The target is a helix-turn-helix transcriptional regulator from Abiotrophia.

Target sequence: MKTSERLKQVIEALALQPGNFMIKACINELQGIQVDLADQEEHLETFSTRLDTMMRKKKLDREALATLSGVSTSSIGRYLSGSTLPQHKQLERLERALGPLGGE

Starting binder: SPGEIALIADAKTPNGRQNLQRYRLLRRARRVLKIARATLKAKLRAAKIALKKNPDKAKKYKRIIKNLEDLIKTIEDFIADLEEEIAALLA

All structures and binding effects here are computed predictions, not measurements.

Problem. The first step is Q21E/R28K, in the binder's second helix. Gln21 grazes target Gln40, while Arg28 forms a salt bridge with target Glu29 and rests on Ile33. What happens?

Solution. Computed binding holds level, and the starting design remains the incumbent. Glu21 still only grazes Gln40. Lys28 keeps both of arginine's contacts, so either positive side chain seems to serve.

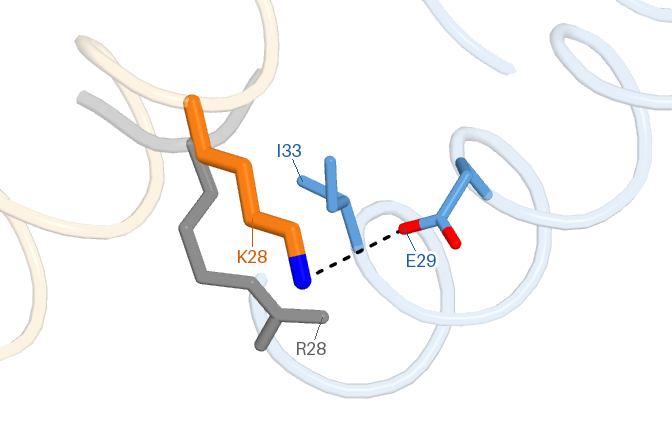
R28K beside target Glu29 and Ile33, with the old side chain gray, the new one orange and target residues blue. Here and below, any dashes link polar atoms that lie close in one sampled model; the discussion ignores those that don't recur across predictions.

Problem. Gln21 has just that marginal contact, and Leu71, in the third helix, lies against target Ala13, Leu14 and Gln17. How does Q21R/L71F fare?

Solution. It comes out ahead in the prediction and becomes the incumbent. Arg21 forms a salt bridge with target Asp39, hydrogen-bonds to the Asp36 backbone and leans on Gln40. Phe71 covers leucine's patch with a broader side chain. Either the charge pairing or the extra nonpolar surface could be responsible.

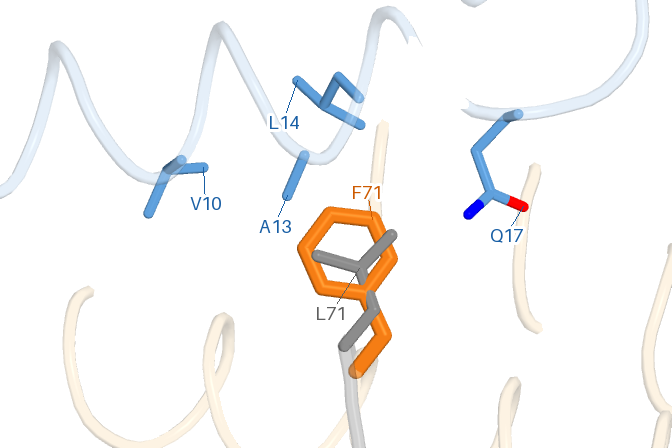
L71F with target Val10, Ala13, Leu14 and Gln17.

Problem. Midway along the second helix, Ala29 touches target Ile33, and Val32 sits against target Cys26, Glu29 and Leu30. What does A29W/V32K do?

Solution. Computed binding drops sharply. Trp29 reaches target Thr3, Leu7, Leu30 and Leu37, but Lys32 gives up Cys26, and binder Leu33, Ala36 and Leu40 each lose a contact. The large ring may wedge the helices apart, or the charge may suit this mostly nonpolar surface poorly.

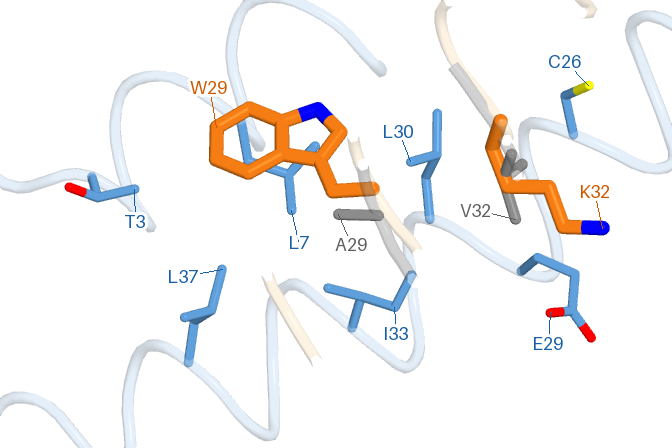
A29W/V32K among target Thr3, Leu7, Cys26, Glu29, Leu30, Ile33 and Leu37.

Problem. Consider L25M/L33K/F78Y. Leu25 touches target Ile33, Asp36 and Leu37; Leu33 touches target Leu30; and Phe78, in the third helix, covers target Thr3, Arg6, Leu7 and Val10. Which way does it go?

Solution. The calculation disfavors it. Met25 trades Ile33 for Gln40, Lys33 lies against Val10 and Leu30, and Tyr78 hydrogen-bonds to target Gln9 but leaves Thr3 and Leu7. A charge among hydrophobic residues is one plausible cost, lost packing at binder position 25 another.

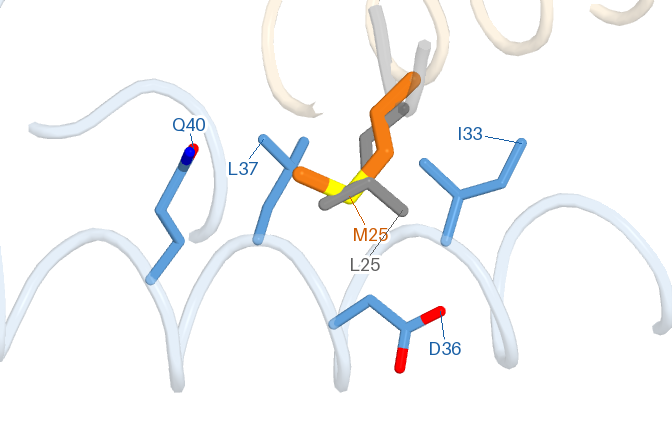
L25M with target Ile33, Asp36, Leu37 and Gln40.

Problem. Leu40 rests on target Gln17 and Ile23, Leu68 brushes Gln17, and Asp81 forms a salt bridge with target Arg6. What follows from L40V/L68Q/D81Y?

Solution. The prediction barely moves, so the incumbent stays. The shorter Val40 nearly loses its partners, and Gln68 remains peripheral. Tyr81 packs against Arg6 and target Thr3 and hydrogen-bonds to the latter, perhaps compensating for the salt bridge.

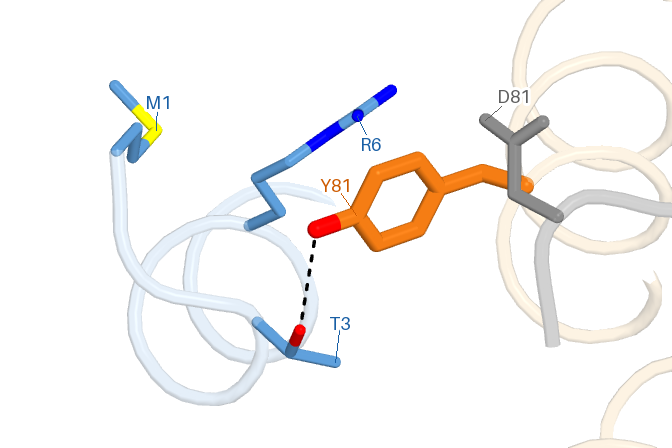
D81Y near target Met1, Thr3 and Arg6.

Problem. Asn19 touches target Leu85 and hydrogen-bonds to its backbone. Arg21 engages target Asp36, Asp39 and Gln40, and Phe71 covers target Ala13, Leu14 and Gln17. How does N19W/R21K/F71Y compare?

Solution. The calculation calls it a draw, and nothing is kept. Trp19 moves to target Leu44 and Thr53 and hydrogen-bonds to Asp52, while Lys21 retains only Gln40 and Tyr71 loses Leu14. The new patch may offset those losses.

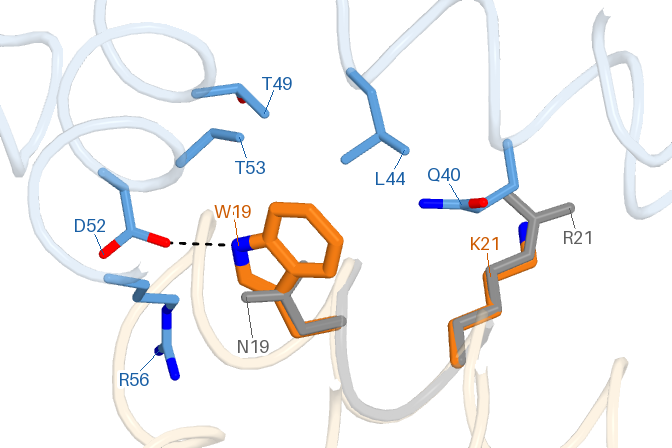
N19W/R21K, with the old binder laid onto the new pose, near target Gln40, Leu44, Thr49, Asp52, Thr53 and Arg56.

Problem. Arg22 hydrogen-bonds to target Thr3 and Gln40, pairs with Glu41 and packs against Leu37 and Leu44. Ala29 touches target Ile33, and Ala88, late in the third helix, has no steady partner. What about R22N/A29L/A88Q?

Solution. Computed binding goes up, making this the incumbent. Asn22 hardly reaches the target, but Leu29 adds target Leu7, and Gln88 meets target Arg78 and Ser83. Binder Leu89 and Ala91 also gain contacts. Leucine may fill space without tryptophan's bulk, though no mutation can be credited alone.

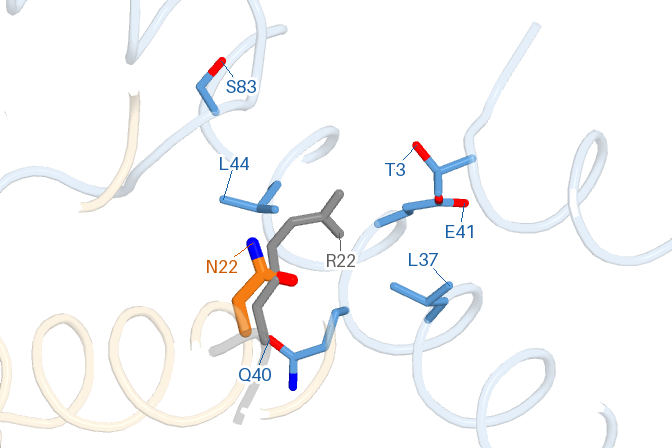
R22N with target Thr3, Leu37, Gln40, Glu41, Leu44 and Ser83.

Problem. Gln18 lies on target Leu85, and Glu85 of the binder hydrogen-bonds to target Thr3. Does Q18E/E85M matter?

Solution. Predicted binding is essentially unchanged, and the incumbent stands. Glu18 keeps Leu85 and adds a hydrogen bond to target Gln40, while Met85 only skims Thr3. One polar contact may balance the other.

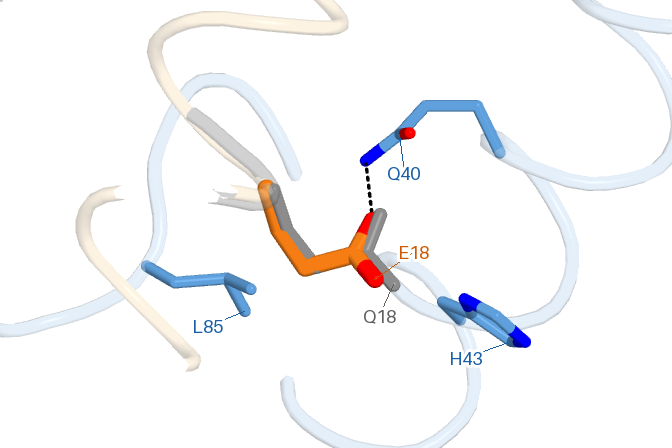
Q18E with target Gln40, His43 and Leu85.

Problem. Asn15 touches target Leu85 and hydrogen-bonds to the Pro86 backbone. Leu33 rests on target Leu30, and Leu89 on target Thr84. Where does N15S/L33M/L89M land?

Solution. It falls behind in the prediction. Ser15 preserves both contacts and Met33 adds target Val10, but Met89 leaves Thr84, and binder Glu85 and Gln88 lose their partners. A loosened end of the third helix is a likely cause.

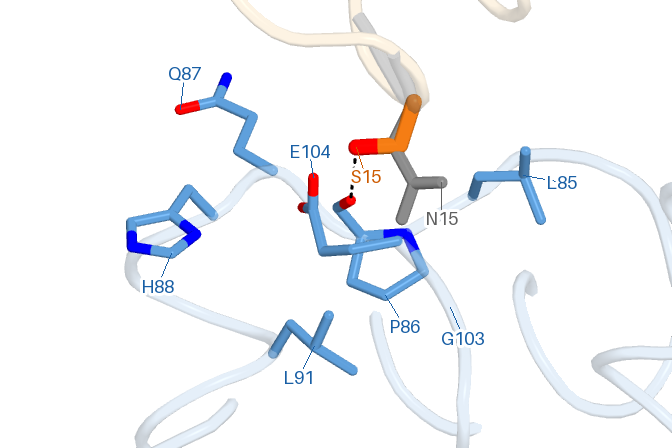
N15S near target Leu85, Pro86, Gln87, His88, Leu91, Gly103 and Glu104.

Problem. Leu25 touches target Asp36 and Leu37, Leu26 grazes Leu37, and Phe78 covers target Thr3, Arg6, Leu7 and Val10. What is expected of L25F/L26F/F78H?

Solution. It is strongly disfavored by the calculation. The binder cannot be placed reliably, so there are no contacts to interpret. Crowding by adjacent rings is conceivable, as is a poor match for the more polar histidine.

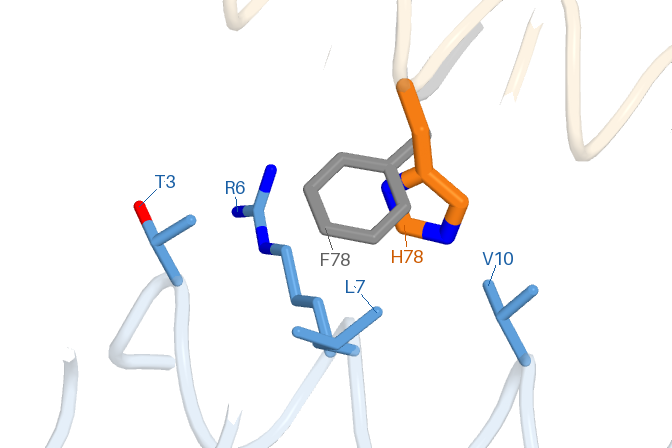
F78H with target Thr3, Arg6, Leu7 and Val10.

Problem. Glu85 hydrogen-bonds to target Thr3, and Gln88 lies against target Arg78 and Ser83. How does E85Q/Q88N do?

Solution. It ties in the prediction and is set aside. Gln85 keeps the hydrogen bond, which evidently needs no charge. The shorter Asn88 scarcely reaches its partners, at little apparent cost.

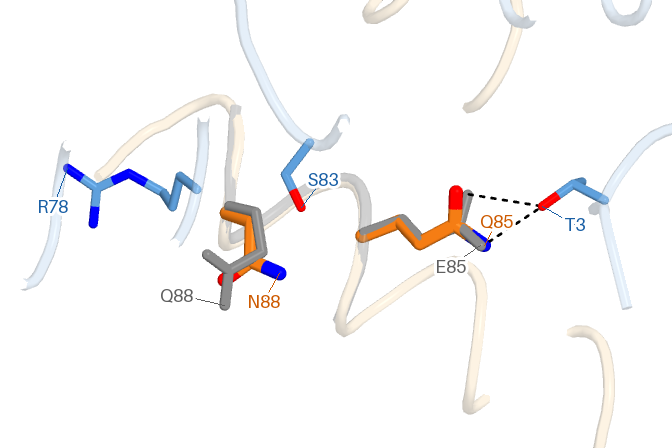
E85Q/Q88N with target Thr3, Arg78 and Ser83.

Problem. Take N15K/R28V/D77W. Asn15 engages target Leu85 and the Pro86 backbone, Arg28 target Glu29 and Ile33, and Asp77 just brushes target Arg6. What results?

Solution. Computed binding goes down steeply. Lys15 loses the hydrogen bond and lies among target Phe47, Leu85, Pro86 and Leu91. Val28 loses the salt bridge, and Trp77 stays marginal. A charge in nonpolar surroundings and the missing polar links could both contribute.

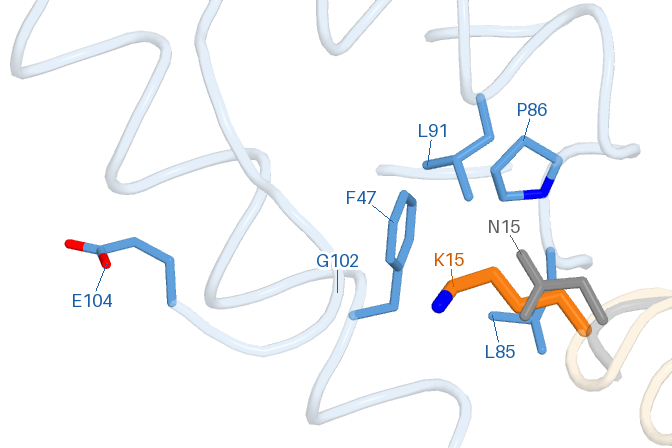
N15K near target Phe47, Leu85, Pro86, Leu91, Gly102 and Glu104.

Problem. Binder Leu33 touches only target Leu30. What does L33F do alone?

Solution. The calculation sees little difference, so leucine stays. Phe33 reaches target Leu7 and Val10 as well. There seems to be room for a ring, but more contacts need not mean stronger predicted binding.

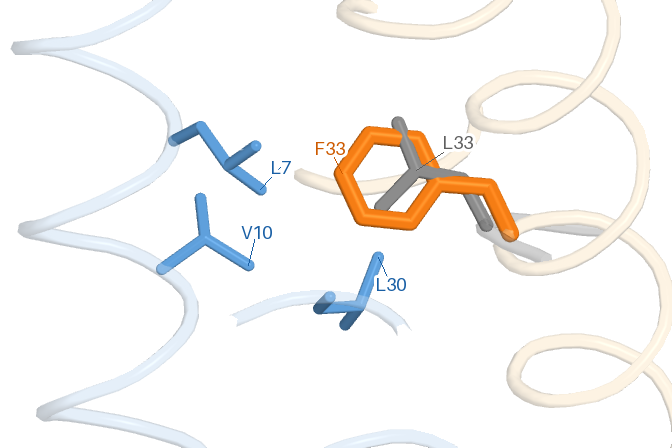
L33F with target Leu7, Val10 and Leu30.

Problem. Val32 touches target Cys26, Glu29 and Leu30; Phe71 touches target Val10, Ala13 and Leu14; and Gln88 touches target Arg78 and Ser83. How does V32L/F71M/Q88W fare?

Solution. It comes out behind in the prediction. Leu32 swaps Cys26 for target Ile33, Met71 swaps Val10 for Gln17, and Trp88 keeps only Arg78. As in the step with Lys32, binder Leu33 and Ala36 lose contacts, suggesting that compact valine lets this stretch sit close.

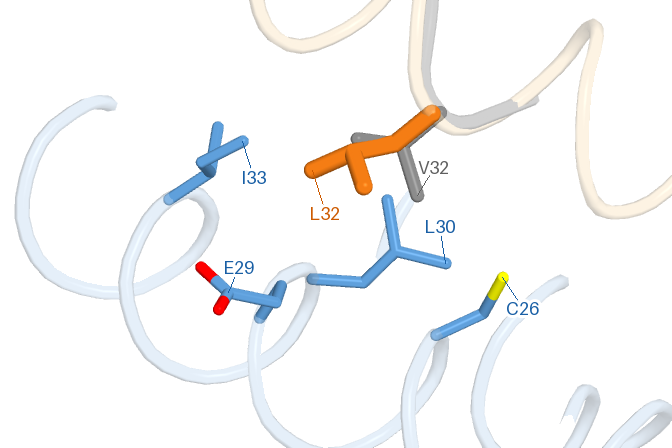
V32L with target Cys26, Glu29, Leu30 and Ile33.

Problem. Phe78 spans target Thr3, Arg6, Leu7 and Val10. What is the effect of F78L?

Solution. The calculation favors it, and it becomes the incumbent. Leu78 touches only Arg6, while distant binder Asp10 gains a hydrogen bond to target Gln87. The local contacts do not explain the gain; a smaller nonpolar side chain may let the whole binder settle better.

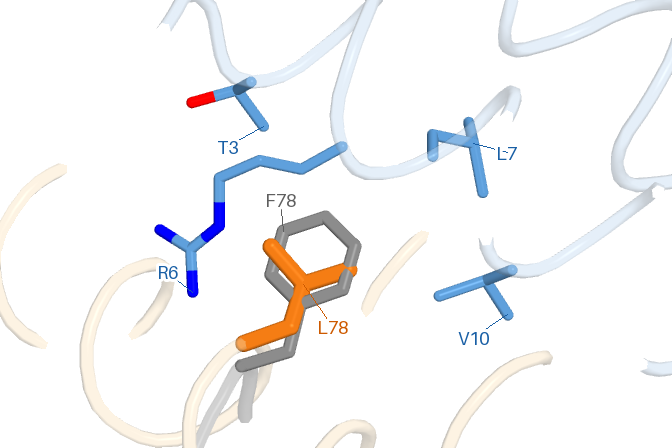
F78L with target Thr3, Arg6, Leu7 and Val10.

Problem. Glu85 hydrogen-bonds to target Thr3, and Leu89 rests on target Thr84. What does E85D/L89R bring?

Solution. Computed binding goes down. Asp85 has no steady partner, probably being too short. Arg89 hydrogen-bonds to the target Ser83 backbone but leaves Thr84, and binder Gln88 loses target Arg78. This resembles the loosening in the step with Met89.

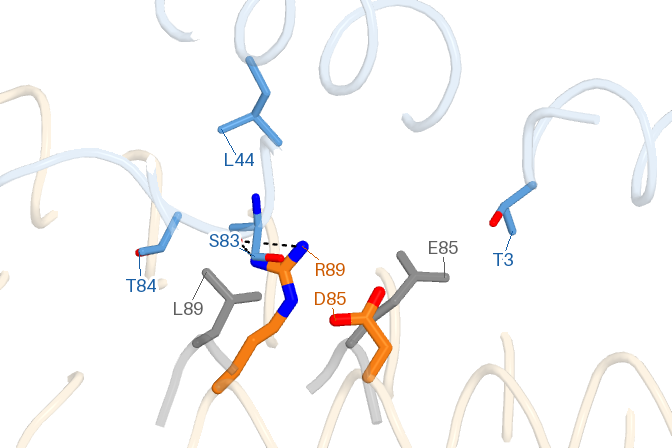
E85D/L89R with target Thr3, Leu44, Ser83 and Thr84.

Problem. Arg28 pairs with target Glu29 and touches Ile33, while Leu33 sits on target Leu30. How does R28E/L33K compare?

Solution. It lands far behind in the prediction, with no trustworthy binding arrangement. Presumably Glu28 repels target Glu29, Lys33 brings charge to a hydrophobic patch, or both.

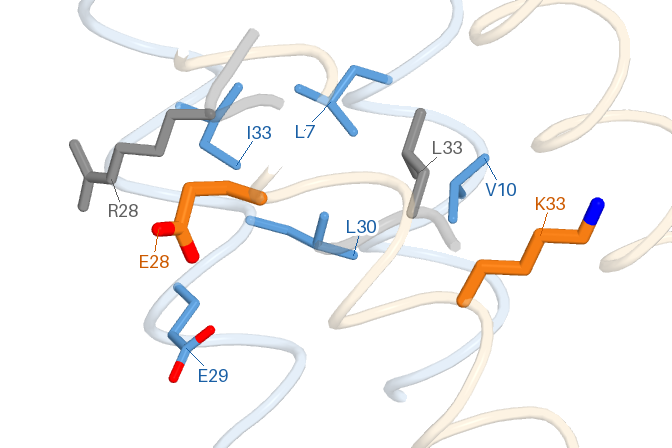
R28E/L33K with target Leu7, Val10, Glu29, Leu30 and Ile33.

Problem. Leu33 touches target Leu30, Ala36 touches target Leu14 and Cys26, and terminal Ala91 touches target Arg78. What comes of L33Y/A36V/A91L?

Solution. Computed binding stays about even, and the incumbent remains. Tyr33 adds target Leu7 and Val10, as phenylalanine did, while Val36 and Leu91 keep the same partners. The extra bulk appears tolerated without being useful.

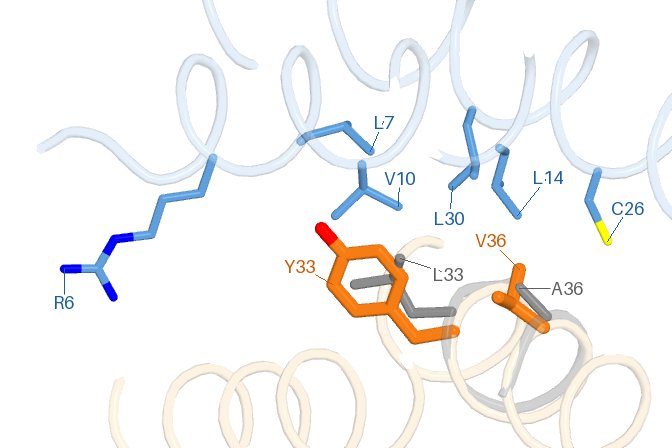
L33Y/A36V with target Arg6, Leu7, Val10, Leu14, Cys26 and Leu30.

Problem. Leu25 lies against target Ile33, Asp36 and Leu37. What does L25F do by itself?

Solution. Computed binding falls a long way. Phe25 touches Asp36 and target Gln40 but loses both hydrophobic partners, suggesting that the ring cannot fit where leucine does. This mutation could also account for the poor showing of L25F/L26F/F78H.

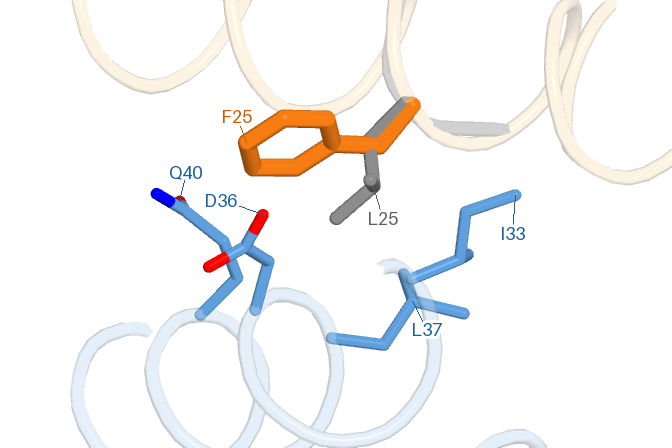
L25F with target Ile33, Asp36, Leu37 and Gln40.

The best design carries Q21R/R22N/A29L/L71F/F78L/A88Q. It comes out far ahead of the start in the prediction, with a confidently modelled interface.

Final binder: SPGEIALIADAKTPNGRQNLRNYRLLRRLRRVLKIARATLKAKLRAAKIALKKNPDKAKKYKRIIKNLEDFIKTIEDLIADLEEEIAQLLA

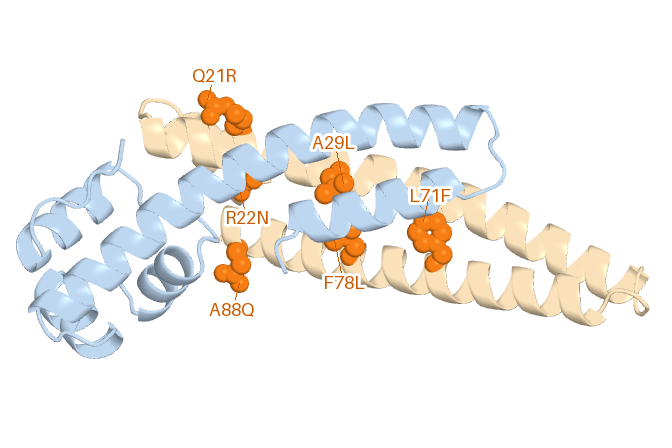
The final complex, with the target pale blue, the binder pale orange and side chains that differ from the start as orange spheres.

The predictions favor a binder whose second helix presents closely fitting nonpolar side chains: Leu25 against target Ile33 and Leu37, Leu29 against Leu7 and Ile33, Val32 against Cys26 and Leu30, and leucine or an aromatic at 33 against Leu30. In the third helix, the best design places Phe71 over target Val10, Ala13 and Leu14, and leucine outperforms phenylalanine at 78.

Around this core, the calculations favor a positive residue at binder position 28 facing target Glu29, a small hydrogen-bonding residue at 15 for the Pro86 backbone, and Leu89 against target Thr84. Glutamate or glutamine at 85 reaches target Thr3, whereas the salt bridges from binder positions 21, 22 and 81 appear replaceable.

The clearest thing to avoid is phenylalanine at binder position 25. Tryptophan at 29, longer side chains at 32, lysine at 15 or 33, loss of the positive charge at 28 and replacement of Leu89 also accompany weaker predicted binding, though each is tested only alongside other mutations.